# Shaping a nanobody against a carrier domain

Our target is a carrier domain-containing protein from Streptosporangiales.

Here is its sequence: MNESEVADVLRKYLTERILDASDVEIELNTPLLEWGILNSLTTTRLVGFIREQFGIEIPVEEMVGENFKDLLSISRLVTGLGGE

And here is our starting nanobody, numbered sequentially along the chain: QVQLVESGGALVQPGGSLRLSCAASGFTVSNGFTRWYRQAPGKEREWVAAIFFNPDGTTYEDSVKGRFTISRDDARNTVYLQMNSLKPEDTAVYYCAANFFEDDDDPPDGGGYTHWGQGTQVTVSS

Structure prediction before any mutation:
């Protein structure tokens, strides 16, 4: 899957499963950490979803704010780990 | 027990202003994700605005951008919707809805579901 396809899957997960608000708009650059959409609990849930959905285990050293700040960053991380 | 109680709905003239309140109990609004919805007669409920855990994080449906402002008062555990430049098409019952994510090992399913208020009527009429 490319970055765009990964981003779409993650956006749906965040709005439908984490926020339970599929009609609320979030964008590729919405600051997920700054706005609190991702915190310690919801990041753990997202990482679990990435494992289940893409078969990708994110290394602990990659679990840093720069990689999780927005959908674009997460999508690049996931794509890089899966195809690179 | 989570409760959300909307208030502030009224009859107002076009061009007028109104502030709605969503008073929360059973959770702390700063640990939650709160939104306003509205439902006009014969229409589906539609999302209007959202405020995230950091109160600087707000989003709005296109038709209300620049006219409505969502905000939060943590000391009063209340979320507000300031509505300016009101139009007849803004006439609706307004609902607040919230989730909270402060999940210790207590009921995680209760924290993951949307809780709704009973609504407050806003009527914009000349």
């Amino acid at each position: 899957m490319n970055e765009s396809e990964v981003a779409d899957v993650l956006r749906k997960y965040l709005t439908e499963r984490i926020l339970d608000a599929s009609d609320v708009e979030i964008e590729l650059n919405t600051p997920l950490l700054e706005w609190g959409i991702l915190n310690s609990l919801t990041t753990t849930r997202l990482v679990g979803f990435i494992r289940e959905q893409f078969g990708i285990e994110i290394p602990v050293e990659e679990m840093v704010g720069e990689n999780f700040k927005d959908l674009l960053s997460i999508s690049r991380l996931v794509t890089g780990l899966g195809g690179e | 027990q989570v409760q959300l109680v909307e208030s502030g709905g009224a009859l107002v003239q076009p061009g007028g202003s109104l502030r709605l309140s969503c008073a929360a109990s059973g959770f702390t609004v700063s640990n939650g994700f709160t939104r306003w919805y509205r439902q006009a007669p014969g229409k589906e409920r539609e999302w209007v605005a959202a405020i995230f855990f950091n109160p600087d994080g707000t989003t709005y449906e296109d038709s209300v951008k620049g006219r409505f402002t969502i905000s939060r008062d943590d000391a009063r555990n209340t979320v507000y919707l300031q509505m300016n430049s009101l139009k007849p098409e803004d006439t609706a019952v307004y609902y607040c809805a919230a989730n909270f994510f402060e999940d210790d090992d207590d009921p995680p399913d209760g924290g993951g579901y949307t809780h709704w208020g009973q609504g407050t009527q806003v009527t914009v009429s000349s």

Every structure and outcome we discuss is a prediction, with no measurement behind it.

## The surface around the target's Leu19 and Trp35

We begin with two binder edits, arginine 35 to phenylalanine and asparagine 54 to leucine. The arginine rests against the target's Ala21, while the asparagine hydrogen-bonds to the target backbone at Glu34 and Trp35. What the pair produces is far weaker predicted binding. No reliable complex emerges, so we cannot divide the blame.

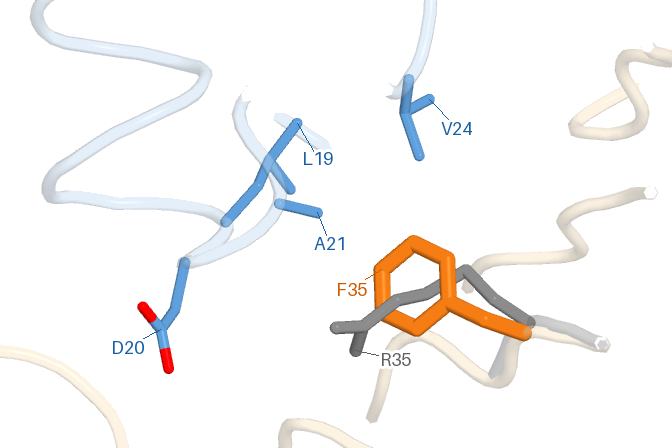
Arginine 35 to phenylalanine, overlaid on the earlier pose, with the old side chain gray, the new one orange, and target Leu19, Asp20, Ala21 and Val24 blue. Only one of the repeated predictions is pictured each time, with dashes for its possible hydrogen bonds; the description keeps to bonds found in a majority of the models.

Next is phenylalanine 52 to valine. This ring sits among the target's Leu19, Trp35 and Ile37. The modelled interaction loses a great deal of strength against the current lead, still our starting design. The nanobody finds no clear placement, probably because valine is too short to span this hydrophobic patch.

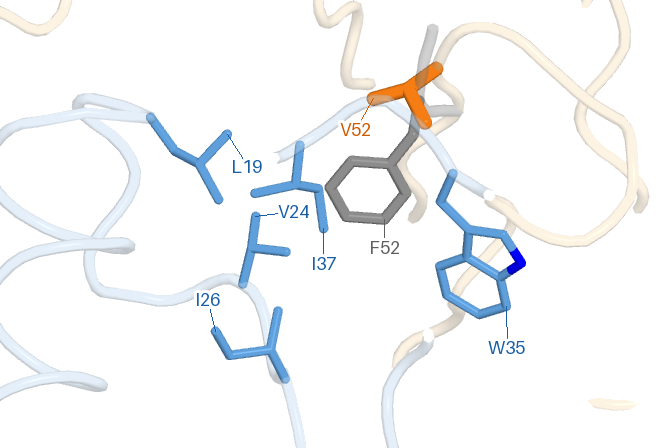
Phenylalanine 52 to valine, overlaid on the earlier pose near target Leu19, Trp35 and Ile37.

Now take phenylalanine 33 to leucine with aspartate 56 to alanine. The ring covers the target's Leu19, Ala21 and Val24, and the aspartate grazes its Trp35. This variant is predicted to bind less strongly. Leu33 reaches only Leu19, and although binder Arg35 now meets target Val24, that may not replace the ring's coverage.

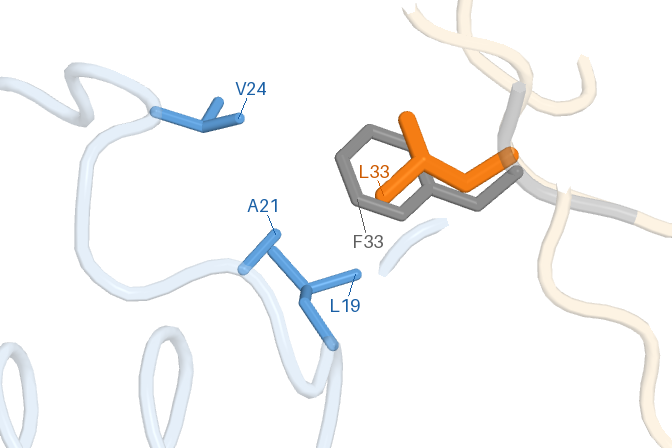
Phenylalanine 33 to leucine beside target Leu19, Ala21 and Val24.

What about changing that same ring alone, phenylalanine 33 to methionine? Relative to the current lead, predicted binding deteriorates. Methionine also keeps only target Leu19, which suggests that shape matters here as well as hydrophobicity.

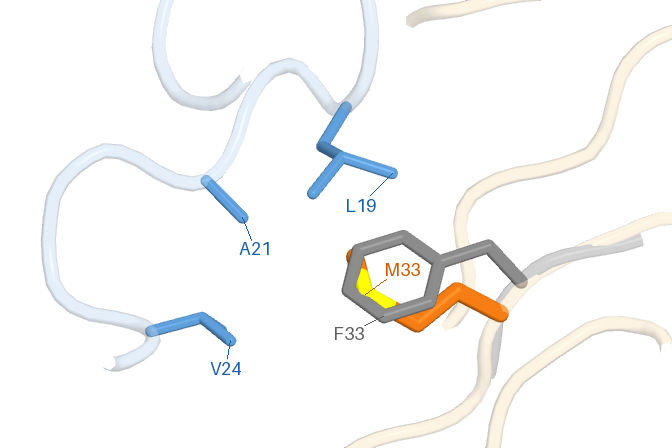
Phenylalanine 33 to methionine beside target Leu19, Ala21 and Val24.

The next design combines phenylalanine 52 to methionine, phenylalanine 53 to serine and threonine 59 to arginine. Together the rings cover target Leu19, Trp35, Gly36 and Ile37, while the threonine skims Val24 and Glu25. Our model suggests that these edits greatly hinder recognition. It offers no dependable structure, though losing neighbouring rings is a plausible cause.

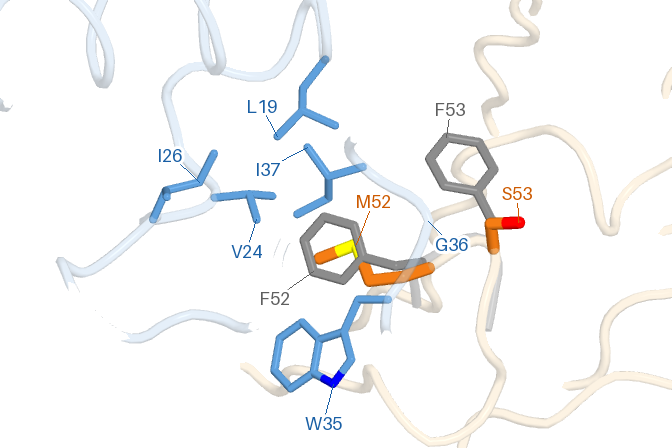
Phenylalanine 52 to methionine and phenylalanine 53 to serine near target Leu19, Trp35, Gly36 and Ile37.

Nearby, we try glycine 57 to phenylalanine with threonine 59 to aspartate. The glycine lightly touches target Trp35, as the threonine does Val24 and Glu25. The computed result is weaker binding. Phe57 meets target Glu34 and Trp35, but Asp59 has no steady partner, and binder Phe53 loses its backbone hydrogen bond to Trp35. Other contacts come and go, so the edits may shift how the nanobody sits.

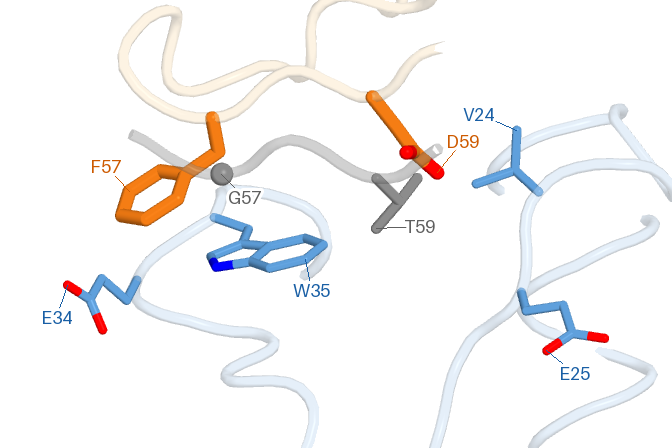
Glycine 57 to phenylalanine and threonine 59 to aspartate near target Val24, Glu25, Glu34 and Trp35.

We return to the residue resting on target Ala21, with arginine 35 to histidine. The predicted interaction loses much of its strength against the current lead, and the docking becomes uncertain. Arginine's reach and charge may suit this acidic stretch of the target.

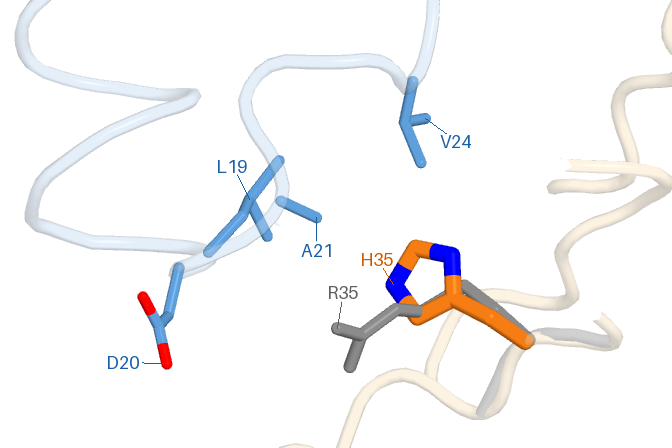
Arginine 35 to histidine, overlaid on the earlier pose near target Asp20 and Ala21.

## The first two loops and their margins

Consider threonine 28 to alanine with proline 55 to glycine. Neither residue has a lasting contact with the target. This variant is expected to bind more strongly, and it becomes the current lead. The new residues also stay clear of the target, but binder Phe53 now reaches target Leu19. Perhaps glycine lets that loop settle differently, though we cannot separate the two edits.

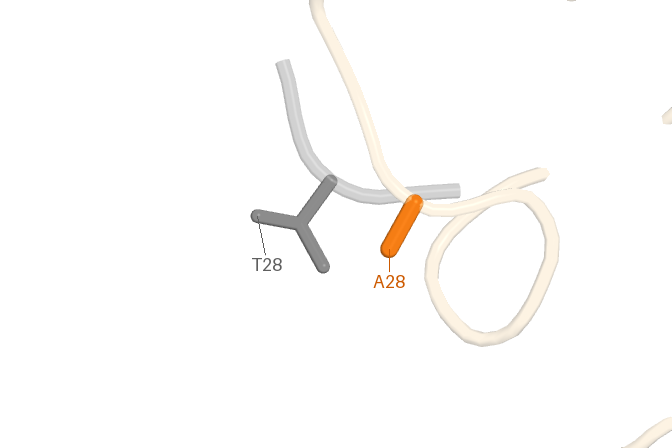
Threonine 28 to alanine, with no target residue near enough to draw.

On that background come phenylalanine 33 to tyrosine and glycine 110 to alanine. The ring spans target Leu19, Ala21 and Val24, and the glycine brushes Arg17, Ile18 and Arg45. Compared with the current lead, modelled binding deteriorates. Tyr33 and Ala110 hydrogen-bond to the target backbone at Leu19 and Arg17, respectively. Yet the ring leaves Ala21 and Val24, and binder Asn99 and Phe101 lose contacts too. The new bonds apparently fail to repay those losses.

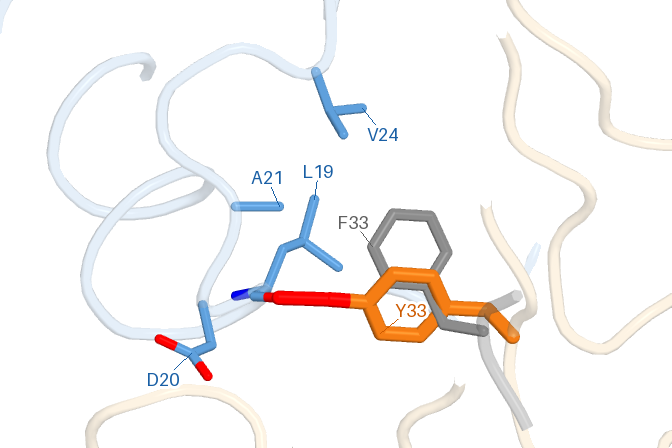
Phenylalanine 33 to tyrosine beside target Leu19, Asp20, Ala21 and Val24.

Now we combine phenylalanine 52 to isoleucine, phenylalanine 53 to leucine and threonine 58 to serine. The rings lie across target Leu19, Ile26 and Trp35 through Ile37, while the threonine just reaches Trp35. Our model suggests that recognition suffers badly. No convincing arrangement appears, and smaller branched side chains may be poor substitutes for broad rings.

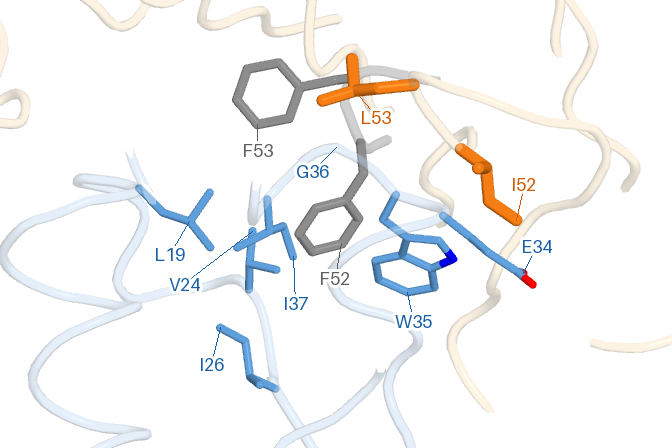
Phenylalanine 52 to isoleucine and phenylalanine 53 to leucine near target Leu19, Ile26, Trp35 and Ile37.

## The third loop and the aromatic patch

Here is a single edit, asparagine 99 to arginine. The asparagine hydrogen-bonds to the backbone of target Leu19. What this produces is tighter predicted binding, and we carry it forward. Arg99 bonds to the backbone of target Ile18 and lies against Leu19. That added packing may outweigh its closeness to the target's Arg45, another positive charge.

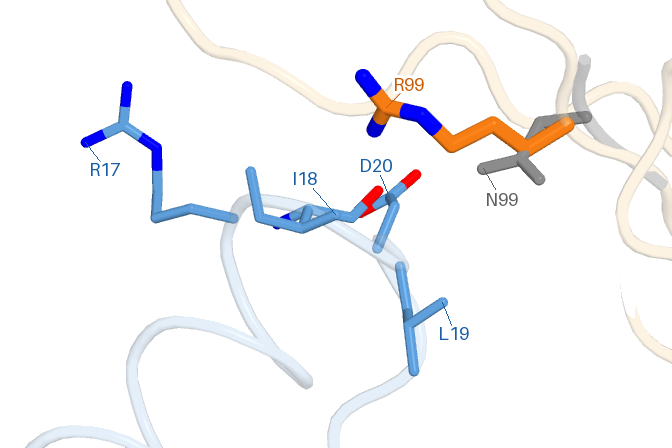
Asparagine 99 to arginine beside target Arg17, Ile18, Leu19 and Asp20.

We pair phenylalanine 52 to valine with aspartate 105 to threonine. The ring contacts target Leu19, Ile26, Trp35 and Ile37, and the aspartate grazes Arg45. The computed interaction falls far below the current lead in strength. Thr105 still only grazes, but Val52 gives up Leu19 and Ile26, and binder Asn54 loses its backbone bond to Trp35. Given its earlier result alone, valine is the likely cause.

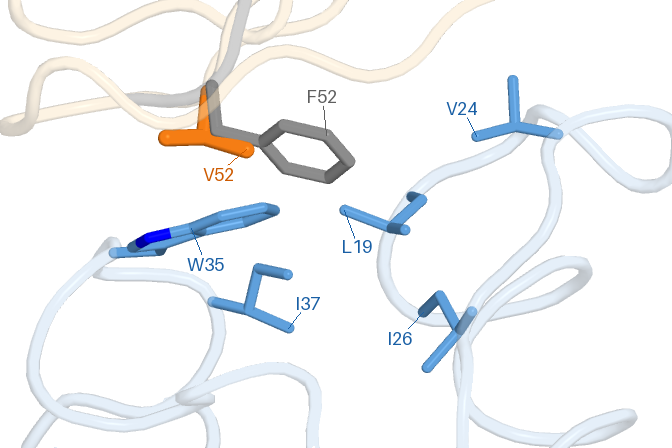
Phenylalanine 52 to valine beside target Leu19, Ile26, Trp35 and Ile37.

Next come asparagine 54 to glycine, arginine 99 to aspartate and proline 107 to serine. The asparagine holds target Glu34 and Trp35, the arginine holds Ile18 and Leu19, and the proline has no regular partner. This variant is predicted to bind much less strongly. Without a trustworthy complex, we can only suspect lost asparagine contacts, or repulsion between Asp99 and target Asp20.

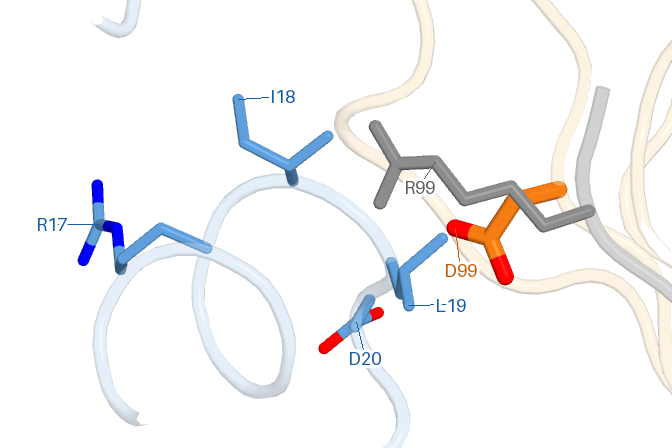
Arginine 99 to aspartate near target Ile18, Leu19 and Asp20.

Take threonine 114 to lysine, at a residue that hydrogen-bonds to target Asp20. Relative to the current lead, predicted binding deteriorates sharply. You might expect a salt bridge, but Lys114 makes no stable target contact. A short, well-placed hydroxyl seems to serve better than a long, charged side chain.

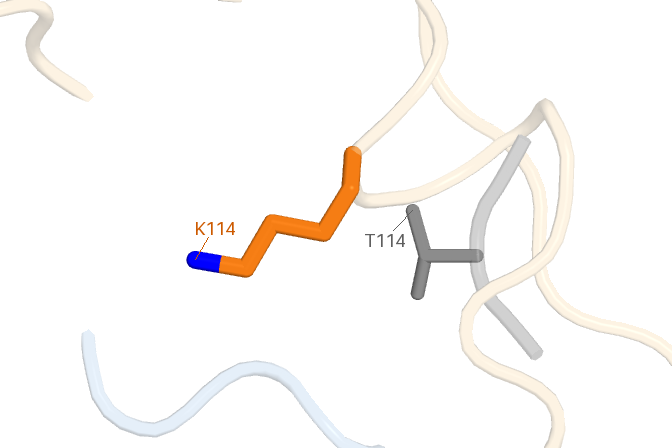
Threonine 114 to lysine, with the old binder overlaid on the new pose and no target residue within drawing range.

Another design joins phenylalanine 33 to tryptophan, glycine 57 to methionine and phenylalanine 101 to serine. On the target, Phe33 covers Leu19, Ala21 and Val24, Gly57 skims Trp35, and Phe101 meets Ile18 and Thr42. Our model suggests that the combination severely hinders recognition. The placement is unresolved, so crowding at 33 and lost packing at 101 remain guesses.

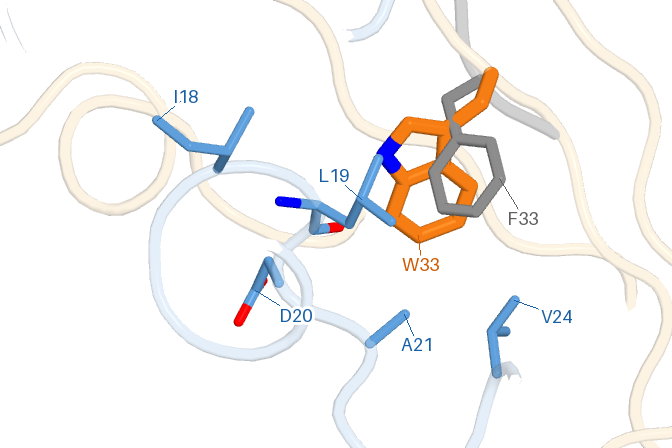
Phenylalanine 33 to tryptophan, overlaid on the earlier pose near target Leu19, Ala21 and Val24.

Now consider phenylalanine 53 to tryptophan, arginine 99 to leucine and glycine 110 to glutamine. The ring touches target Leu19, Gly36 and Ile37, the arginine engages Ile18 and Leu19, and the glycine brushes Arg17. What these edits produce is tighter modelled binding, giving us a new lead. Trp53 keeps the same partners and the backbone bond to target Trp35, while Gln110 makes no lasting contact. Leu99 gives up the Ile18 bond but stays against Leu19, and binder Phe33 loses target Ala21. A broader ring or relief of repulsion from target Arg45 could explain the gain, but neither is tested alone.

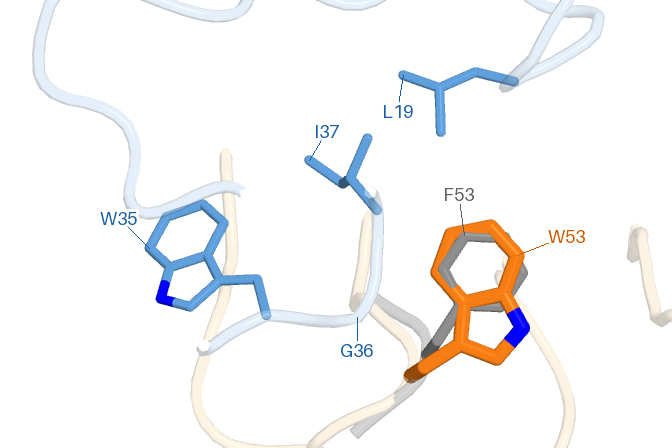
Phenylalanine 53 to tryptophan beside target Leu19, Trp35, Gly36 and Ile37.

From there we try arginine 35 to histidine, phenylalanine 52 to glutamate and threonine 114 to tyrosine. The arginine and threonine both hydrogen-bond to target Asp20, and the ring sits among Leu19, Trp35 and Ile37. The predicted interaction is far weaker than the current lead's, with no settled structure. All three positions have already looked sensitive, and glutamate probably suits a hydrophobic patch poorly.

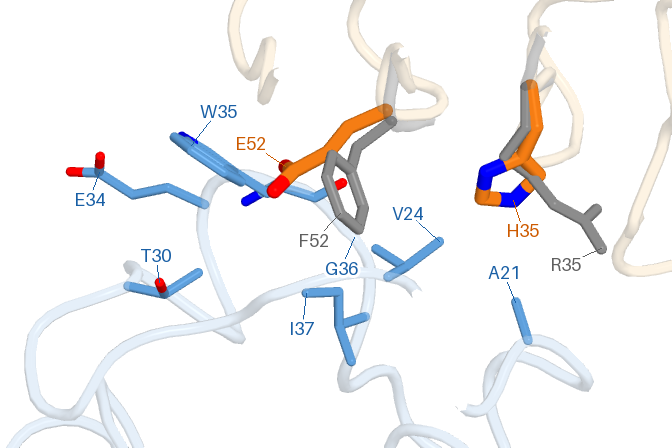
Phenylalanine 52 to glutamate and arginine 35 to histidine, overlaid on the earlier pose near target Ala21, Val24, Trp35 and Ile37.

## The whole interface

Our best design carries Ala28, Trp53, Gly55, Leu99 and Gln110. It is predicted to bind far better than the start, with a confidently modelled interface.

Here is its sequence: QVQLVESGGALVQPGGSLRLSCAASGFAVSNGFTRWYRQAPGKEREWVAAIFWNGDGTTYEDSVKGRFTISRDDARNTVYLQMNSLKPEDTAVYYCAALFFEDDDDPPDQGGYTHWGQGTQVTVSS

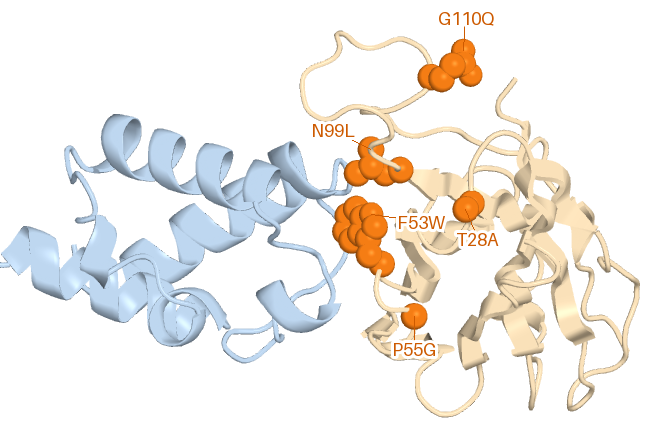
The final complex, with the target pale blue, the binder pale orange and side chains that differ from the start as orange spheres.

So what does this target want? The predictions favor surrounding its Leu19 with hydrophobic side chains: phenylalanine at binder positions 33 and 52, a broad aromatic at 53, and a residue at 99 that offers nonpolar packing, such as leucine.

Around that centre, they favor keeping the binder's Arg35 and Thr114 hydrogen-bonded to target Asp20, and its backbone at 53 and 54 paired with target Trp35. Binder Tyr37 and Trp47 also meet the target around Asp23, though no edit tests them.

The predictions argue against shrinking the ring at 52, replacing the one at 33, or disturbing the partners of Asp20. They also suggest caution over any new contact that comes at the cost of established packing.